The target is DNA polymerase III subunit chi from Gammaproteobacteria incertae sedis.

Target sequence: MSRVDFYILQNSVADGRYLFACKLAEKVHSLGNRIYIHTSSAADSAALDELLWTFRAGSFLPHAVSQDESMPVLIGHDSEPTDQRQVLINLAGSVPSFFSRFERVVEIIENGDAERQDGRVRFISYREHGIEPTPHNLTL

Starting binder sequence: NKEILLLIKPILKKGFYAFIKYFEENEEEENEEIEELKKIMLQIFFKLAEIYEKLMKEVEEEEELQ

Here is the predicted structure of the unmutated complex.
Amino acid sequence: MSRVDFYILQNSVADGRYLFACKLAEKVHSLGNRIYIHTSSAADSAALDELLWTFRAGSFLPHAVSQDESMPVLIGHDSEPTDQRQVLINLAGSVPSFFSRFERVVEIIENGDAERQDGRVRFISYREHGIEPTPHNLTL
Amino acid sequence: NKEILLLIKPILKKGFYAFIKYFEENEEEENEEIEELKKIMLQIFFKLAEIYEKLMKEVEEEEELQ
Repeated sequence: MSRVDFYILQNSVADGRYLFACKLAEKVHSLGNRIYIHTSSAADSAALDELLWTFRAGSFLPHAVSQDESMPVLIGHDSEPTDQRQVLINLAGSVPSFFSRFERVVEIIENGDAERQDGRVRFISYREHGIEPTPHNLTL
Repeated sequence: NKEILLLIKPILKKGFYAFIKYFEENEEEENEEIEELKKIMLQIFFKLAEIYEKLMKEVEEEEELQ
């Protein structure tokens, strides 16, 4: 059964959801995990791909927008990974149908009424799958 | 020196993307020597990533002591 963590941002930061995803991916990779980051579109995947190179000068986290399973961090938007990965970071608007393949699923909710409403919909969806998500409030 | 490492990072990124693009475009060619080359090149890239992060950490720690 997957563990689901909701990170609820308490302040408004430009691209906060994406920035937190980069920081989390770096941390989780340093702990020995392989990560899949799911986005809504090719444009979103390309933006995240570049942000992972630039979000911190000292980072060099190998990643790709592809099905190249040799990469510790994969970004995708129309498919699921073919290999086993421990952590899913969801940057799309809905719960991916394949979320249960992952030991841990991460949801990130930006500060804002619309974003919290959309997050609530996803929270309820996990409950309907028999999972009680753990919320975390944080400031970036 | 931090300036040199910051210049090296985009060079390593570009080399990595060119390498991955080449192997994705030639995925249908099955040859034991080519597959071994792919494996070795990935190992080298992952090692370079590790070295970059170690050197940047050391440089940033020196700046904090000054």

Every structure and every effect on binding described here is computed from a model of the interface, and none is measured.

Trial 1. What does Phe16→Leu, in the binder's first helix, do to the complex?

Prediction: Affinity is computed to be about the same, so the starting design remains the running best. Phe16 rests against target Met71, whereas leucine lies against target Trp53. Trading one hydrophobic partner for another may explain the even result.

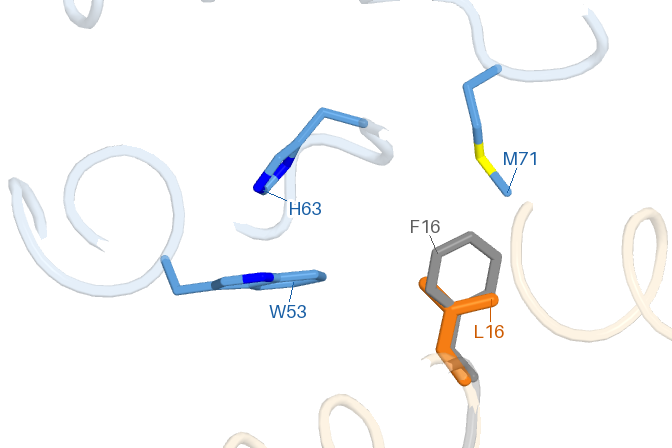
Phe16→Leu near target Trp53, His63 and Met71, with the old side chain gray, the new one orange and target residues blue. Only one of the repeated predictions is pictured each time, with dashes for its possible hydrogen bonds; only those that persist from model to model count as bonds in the text.

Trial 2. How does the binder fare with Lys9→Arg and Lys13→Asp, both in the first helix?

Prediction: The pair is predicted to destabilize the complex severely and is dropped. Lys9 hydrogen bonds to the backbone of target Trp53, Arg56, Ala57 and Ser59, while Lys13 forms a salt bridge with target Glu50. The variant has no reliable modelled pose. Arginine may fit that backbone site poorly, and aspartate could repel Glu50, but the two effects cannot be separated.

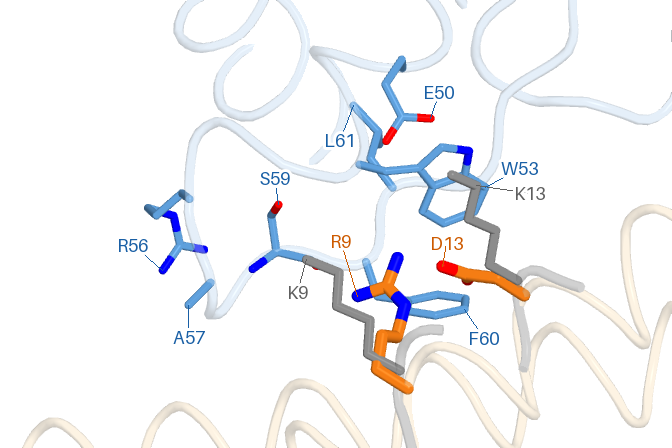
Lys9→Arg and Lys13→Asp laid onto the earlier pose, near target Glu50, Trp53 and residues from Arg56 to Leu61.

Trial 3. What follows from Phe46→Met, Ala49→Ile and Tyr52→Lys in the second helix?

Prediction: Predicted affinity falls steeply, and the running best stands. The original residues cover a largely nonpolar stretch of target loop: Phe46 meets Pro62, Met71 and Pro72, Ala49 meets Phe60 and Pro62, and Tyr52 lies along Gly58 to Phe60 while hydrogen bonding to the Ala57 backbone. The variant cannot be placed with confidence. Lost aromatic surface and crowding at position 49 are both plausible causes.

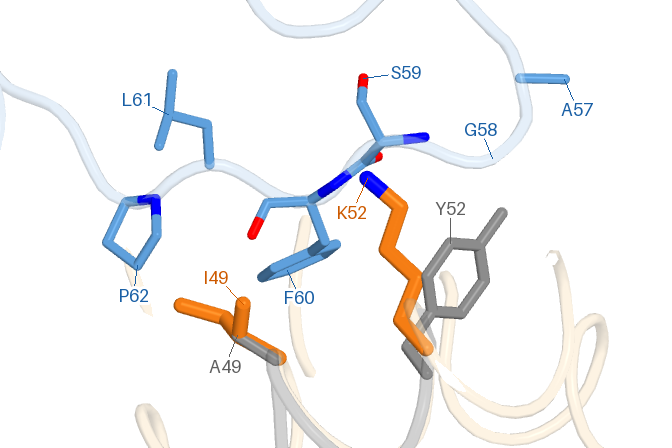
Tyr52→Lys and Ala49→Ile laid onto the earlier pose, beside target Ala57 to Pro62.

Trial 4. What is the effect of Phe46→Tyr, which adds a hydroxyl to the ring?

Prediction: The edit is computed to be unfavorable, so Phe46 stays. Tyrosine keeps the packing against target Pro62, Met71 and Pro72, and adds hydrogen bonds to Ser70 and the Met71 backbone. These may not repay the cost of taking the hydroxyl out of water.

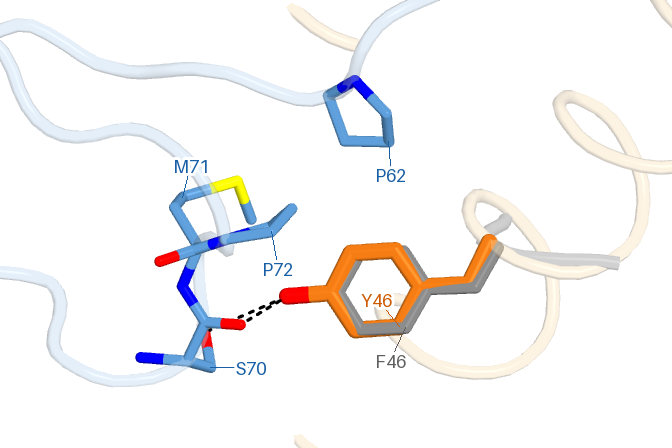
Phe46→Tyr among target Pro62, Ser70, Met71 and Pro72.

Trial 5. How does Ala49→Leu behave on its own?

Prediction: Leucine is predicted to destabilize the complex greatly and is not kept. Ala49 sits directly against target Phe60 and Pro62, and with leucine no dependable pose emerges. There is probably too little room for a larger side chain, even a hydrophobic one.

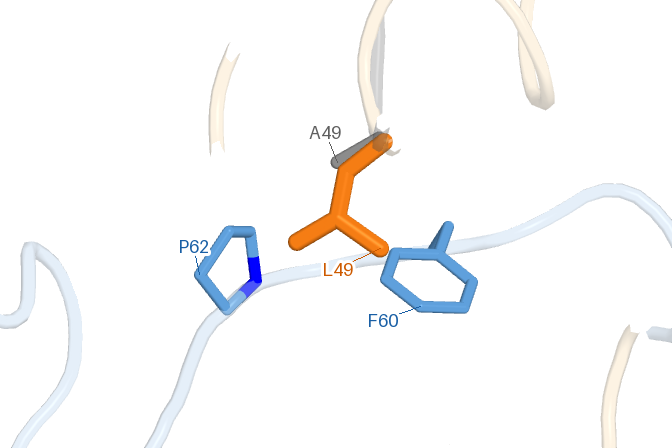
Ala49→Leu laid onto the earlier pose, next to target Phe60 and Pro62.

Trial 6. What happens with Pro10→Glu in the first helix and Lys38→His in the second?

Prediction: Predicted affinity rises, and this variant becomes the running best. Neither original residue has a lasting target contact, and nor does Glu10, but His38 hydrogen bonds to target Asp68. Binder Leu6 also gains packing against target Ala57, and binder Phe45 against target Trp53. Removing a proline may steady the helix beside Lys9, though either edit could account for the gain.

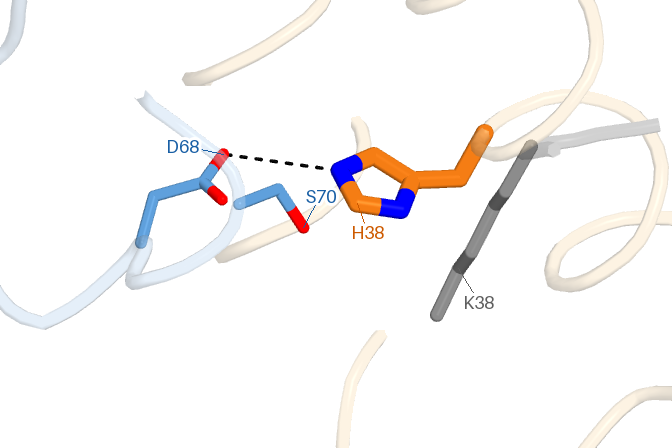
Lys38→His near target Asp68 and Ser70.

Trial 7. How do Lys13→Trp and Glu53→Trp, one on each binder helix, affect binding?

Prediction: Together they are computed to be highly unfavorable, and both are discarded. Lys13 pairs with target Glu50 and leans on target Trp53. Binder Glu53, although near the like-charged target Glu26, fits against Ser59 and Phe60 and hydrogen bonds to the Phe60 backbone. The variant's pose is uncertain; bulky rings may crowd these sites while giving up their polar interactions.

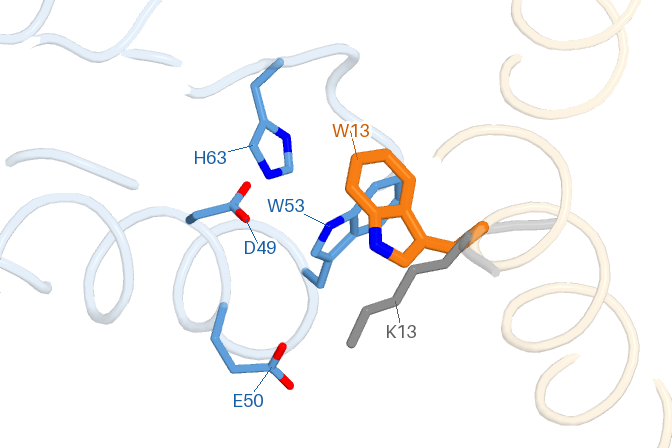
Lys13→Trp laid onto the earlier pose, near target Asp49, Glu50, Trp53 and His63.

Trial 8. What comes of Tyr17→Lys in the first helix?

Prediction: The edit is predicted to stabilize the complex and joins the running best. Tyr17 hydrogen bonds to target Asp49 and Trp53 and lies against the tryptophan; lysine instead makes a salt bridge with Glu50 on the same acidic helix. Binder Phe16 now reaches target Trp53 as binder Phe45 leaves it, and binder Ile20 meets target Met71. The benefit could come from the charge or from this repacking.

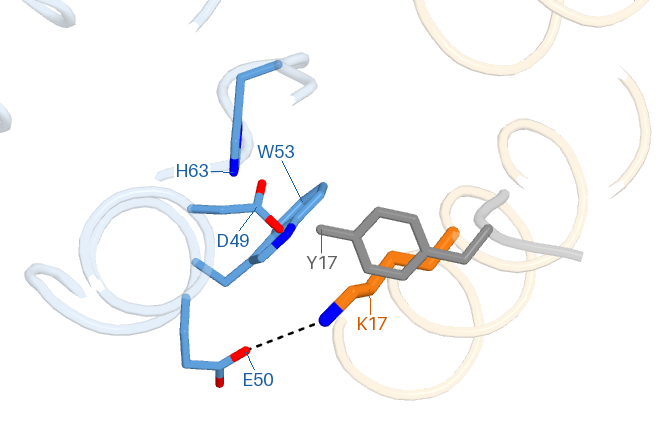
Tyr17→Lys beside target Asp49, Glu50, Trp53 and His63.

Trial 9. What does Lys17→Gln do at the same position?

Prediction: Computed affinity hardly moves, and Lys17 is retained. Glutamine gives up the salt bridge to target Glu50 and only grazes Trp53, while binder Glu24 gains a hydrogen bond to target Ser66. Since a neutral residue does about as well, replacing the tyrosine ring may matter more than adding a charge.

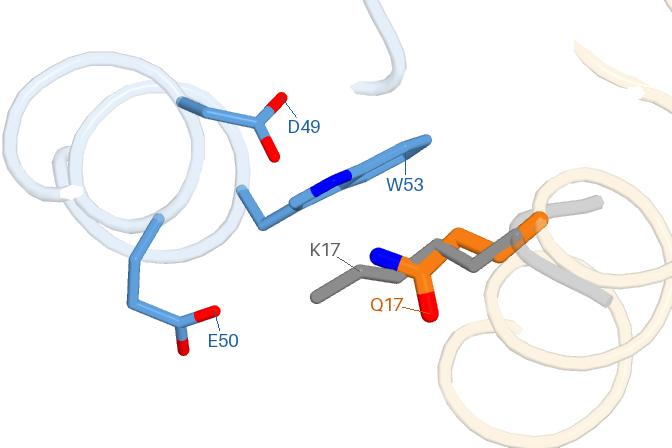
Lys17→Gln near target Asp49, Glu50 and Trp53.

Trial 10. How does the complex respond to Ala49→Gly in the second helix?

Prediction: Glycine is computed to be favorable and is carried forward. Alanine presses on target Phe60 and Pro62, whereas glycine merely brushes Phe60. Glycine usually costs a helix some stability, but here it may let the target loop settle closer, which also fits the predicted loss with leucine.

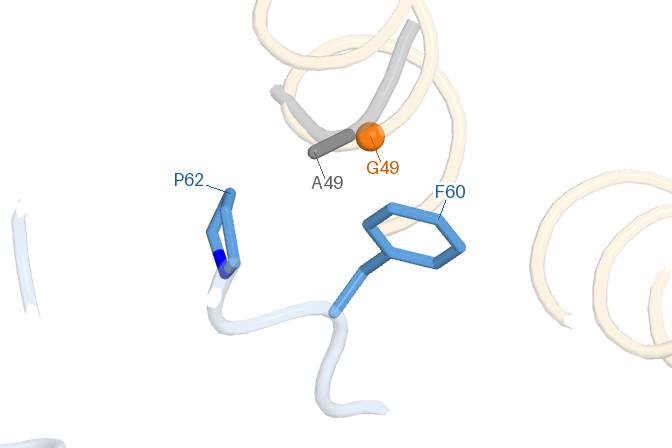
Ala49→Gly next to target Phe60 and Pro62.

Trial 11. What results from Ile20→Arg in the first helix with Phe46→Trp in the second?

Prediction: A large fall in affinity is predicted, leaving the running best as it is. Ile20 packs against target Ala64 and Met71, but arginine only skims Ala64 and Gln67. Tryptophan keeps target Pro62 and reaches His29, yet loses Met71 and Pro72. Both positions thus let go of Met71, a possible cause that cannot be pinned on either edit alone.

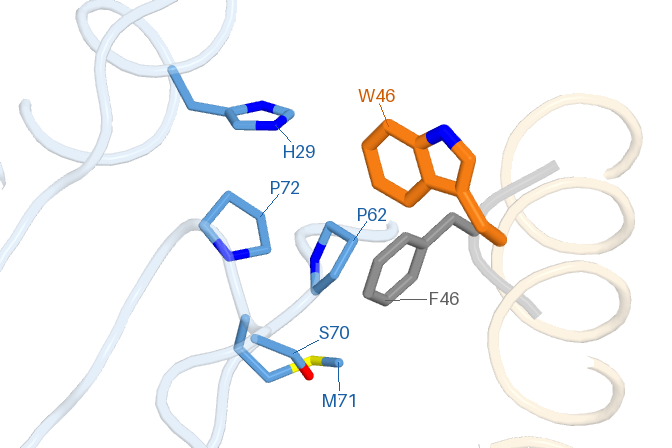
Phe46→Trp with target His29, Pro62, Ser70, Met71 and Pro72.

Trial 12. What happens when Phe16→Leu is combined with Lys17→Tyr?

Prediction: The combination is predicted to destabilize the complex strongly and is set aside. The binder shifts on the target. Phe16 spans target Trp53, Pro62 and Met71, whereas leucine meets Phe60 and Pro62. Lys17 is only in light contact in the current model; tyrosine moves onto target Trp53 and Met71 and hydrogen bonds to the His63 backbone.

Despite new contacts, including a salt bridge from binder Lys21 to target Asp68, binder Phe46 leaves target Pro62 and Pro72, and binder Lys9 loses its bond to the target's Arg56 backbone. Leu16 with Tyr17 matched the starting design in trial 1, so the pair's effect has to be judged against the design it enters.

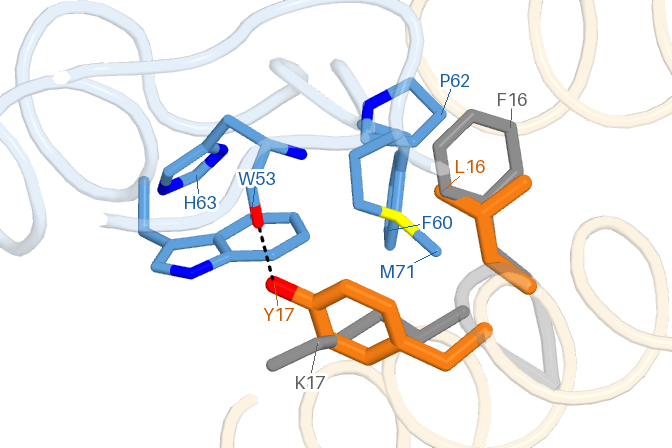
Phe16→Leu and Lys17→Tyr, with the old binder laid onto the new pose, near target Trp53, Phe60, Pro62, His63 and Met71.

Trial 13. How does the binder fare with Leu6→Thr, Leu12→Ile and Glu53→Gly?

Prediction: Predicted affinity drops sharply, and none of these edits is kept. Leu6 lightly touches target Ala57, while Leu12 and Glu53 meet target Phe60 from opposite binder helices. No trustworthy pose is found for the variant. Glycine cannot supply the glutamate's side-chain contacts, and all three replacements suit a helix less well, so the cause remains open.

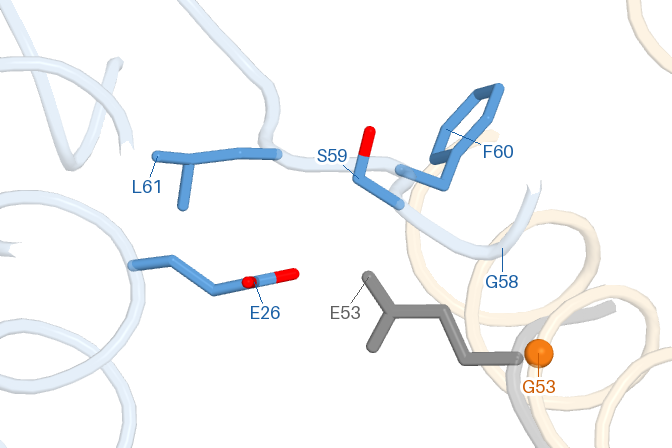
Glu53→Gly near target Glu26 and Gly58 to Leu61.

Trial 14. What is the joint effect of Leu12→Phe, Phe16→Trp and Phe45→Ser?

Prediction: The set is computed to be very unfavorable, so the running best holds. Locally, each position gains: Phe12 adds target Trp53 to its Phe60 contact, Trp16 keeps its packing and bonds to the target's His63 backbone, and Ser45 bonds to the backbone of Phe60, a residue Phe45 scarcely touches. Elsewhere, binder Tyr52 loses target Ala57 and Gly58, binder Phe46 loses Pro72, and binder Glu24 and Glu27 approach the acidic target Glu69 and Asp68. The larger rings may be displacing better contacts.

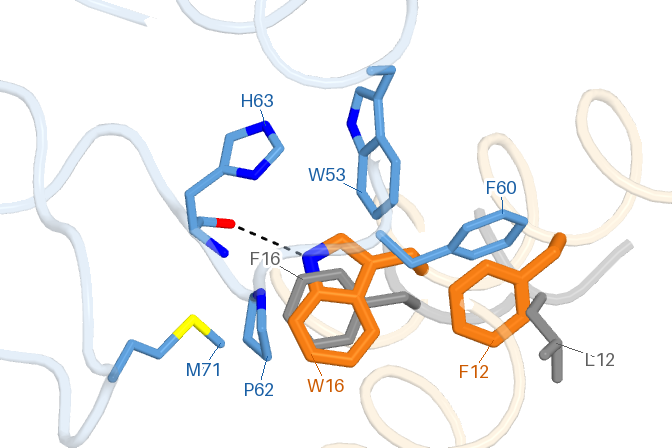
Phe16→Trp and Leu12→Phe against target Trp53, Phe60, Pro62, His63 and Met71.

Trial 15. What do Lys2→Arg and Phe19→Val in the first helix do alongside Glu61→Ala in the second?

Prediction: They are predicted to stabilize the complex, giving a new running best. None of the original residues contacts the target consistently, and of the replacements only Arg2 grazes it, at Ala57. Binder Lys9 picks up packing against target Trp53. These small differences do not clearly explain the gain or single out an edit.

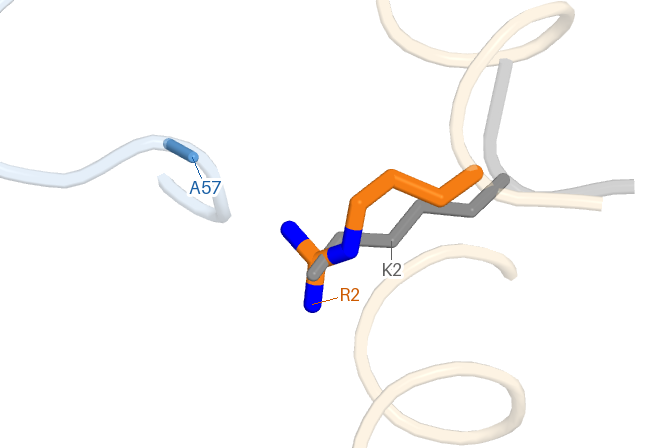
Lys2→Arg near target Ala57.

Trial 16. How does Ile20→Leu in the first helix affect the complex?

Prediction: The edit is computed to be neutral, and Ile20 stays. Both side chains rest on target Met71, suggesting that either hydrophobic shape serves. Binder His38, whose hydrogen bond to target Asp68 comes and goes between models, makes it again here.

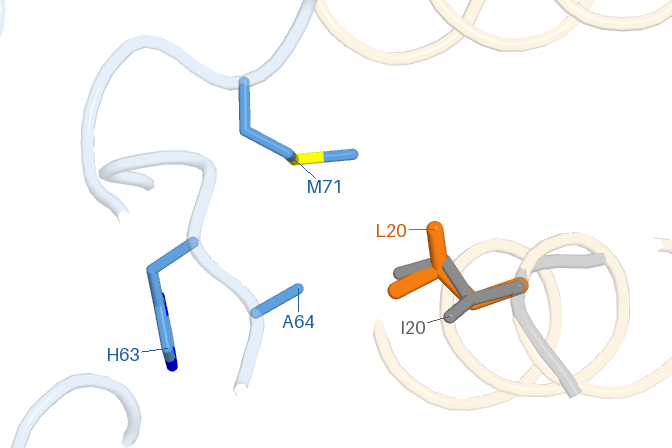
Ile20→Leu beside target His63, Ala64 and Met71.

Trial 17. What follows from Asn31→Ser, in the loop between the binder's helices?

Prediction: Predicted affinity is essentially unchanged, so Asn31 remains. Neither residue keeps a contact with the target, and one small polar side chain probably serves this loop as well as another.

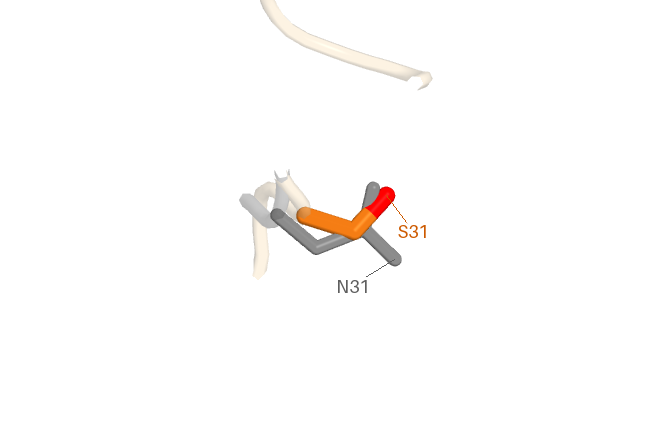
Asn31→Ser, with no target residue close enough to be drawn.

Trial 18. What does Phe45→Tyr do in the second helix?

Prediction: No clear change in affinity is predicted, and the edit is not adopted. Either ring makes only glancing contact with target Phe60, and the bond from binder His38 to target Asp68 reappears. Unlike at position 46, the hydroxyl seems harmless, perhaps because it stays clear of the target.

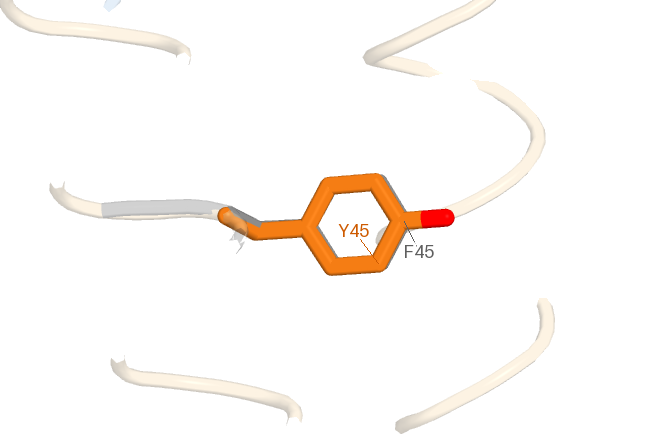
Phe45→Tyr, with no target residue near enough to show.

The overall best is the design from trial 15, with a predicted affinity far above the start and a confidently modelled interface. It carries Lys2→Arg, Pro10→Glu, Tyr17→Lys, Phe19→Val, Lys38→His, Ala49→Gly and Glu61→Ala.

Final binder sequence: NREILLLIKEILKKGFKAVIKYFEENEEEENEEIEELHKIMLQIFFKLGEIYEKLMKEVEAEEELQ

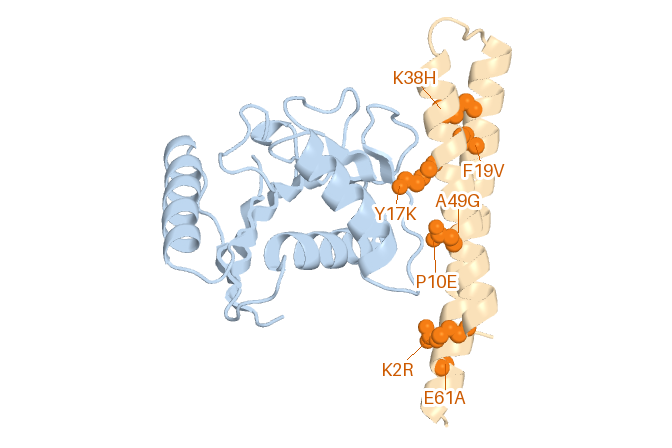
The whole final complex, with the target pale blue, the binder pale orange and side chains that differ from the start as orange spheres.

For this target, the predictions favor a close hydrophobic fit with polar anchors around it. Binder Phe16, Ile20, Leu42 and Phe46 surround target Met71, with both phenylalanines also reaching Pro62, while binder Leu12, Tyr52, Glu53 and Met56 line the target loop from Gly58 to Phe60. Phenylalanine is preferred to tyrosine at position 46, isoleucine or leucine suits position 20, and position 49 does best with glycine.

On the polar side, binder Lys9 bonds to the target backbone from Trp53 to Ser59, Tyr52 and Glu53 add backbone bonds along the loop, and Lys13 pairs with target Glu50. These residues appear worth keeping, although they were only edited in combinations. Position 17, facing target Asp49 and Glu50, favors lysine or glutamine over tyrosine. The predictions argue against bulk at position 49, and against new rings or hydrogen bonds that come at the expense of existing contacts with the target's loops.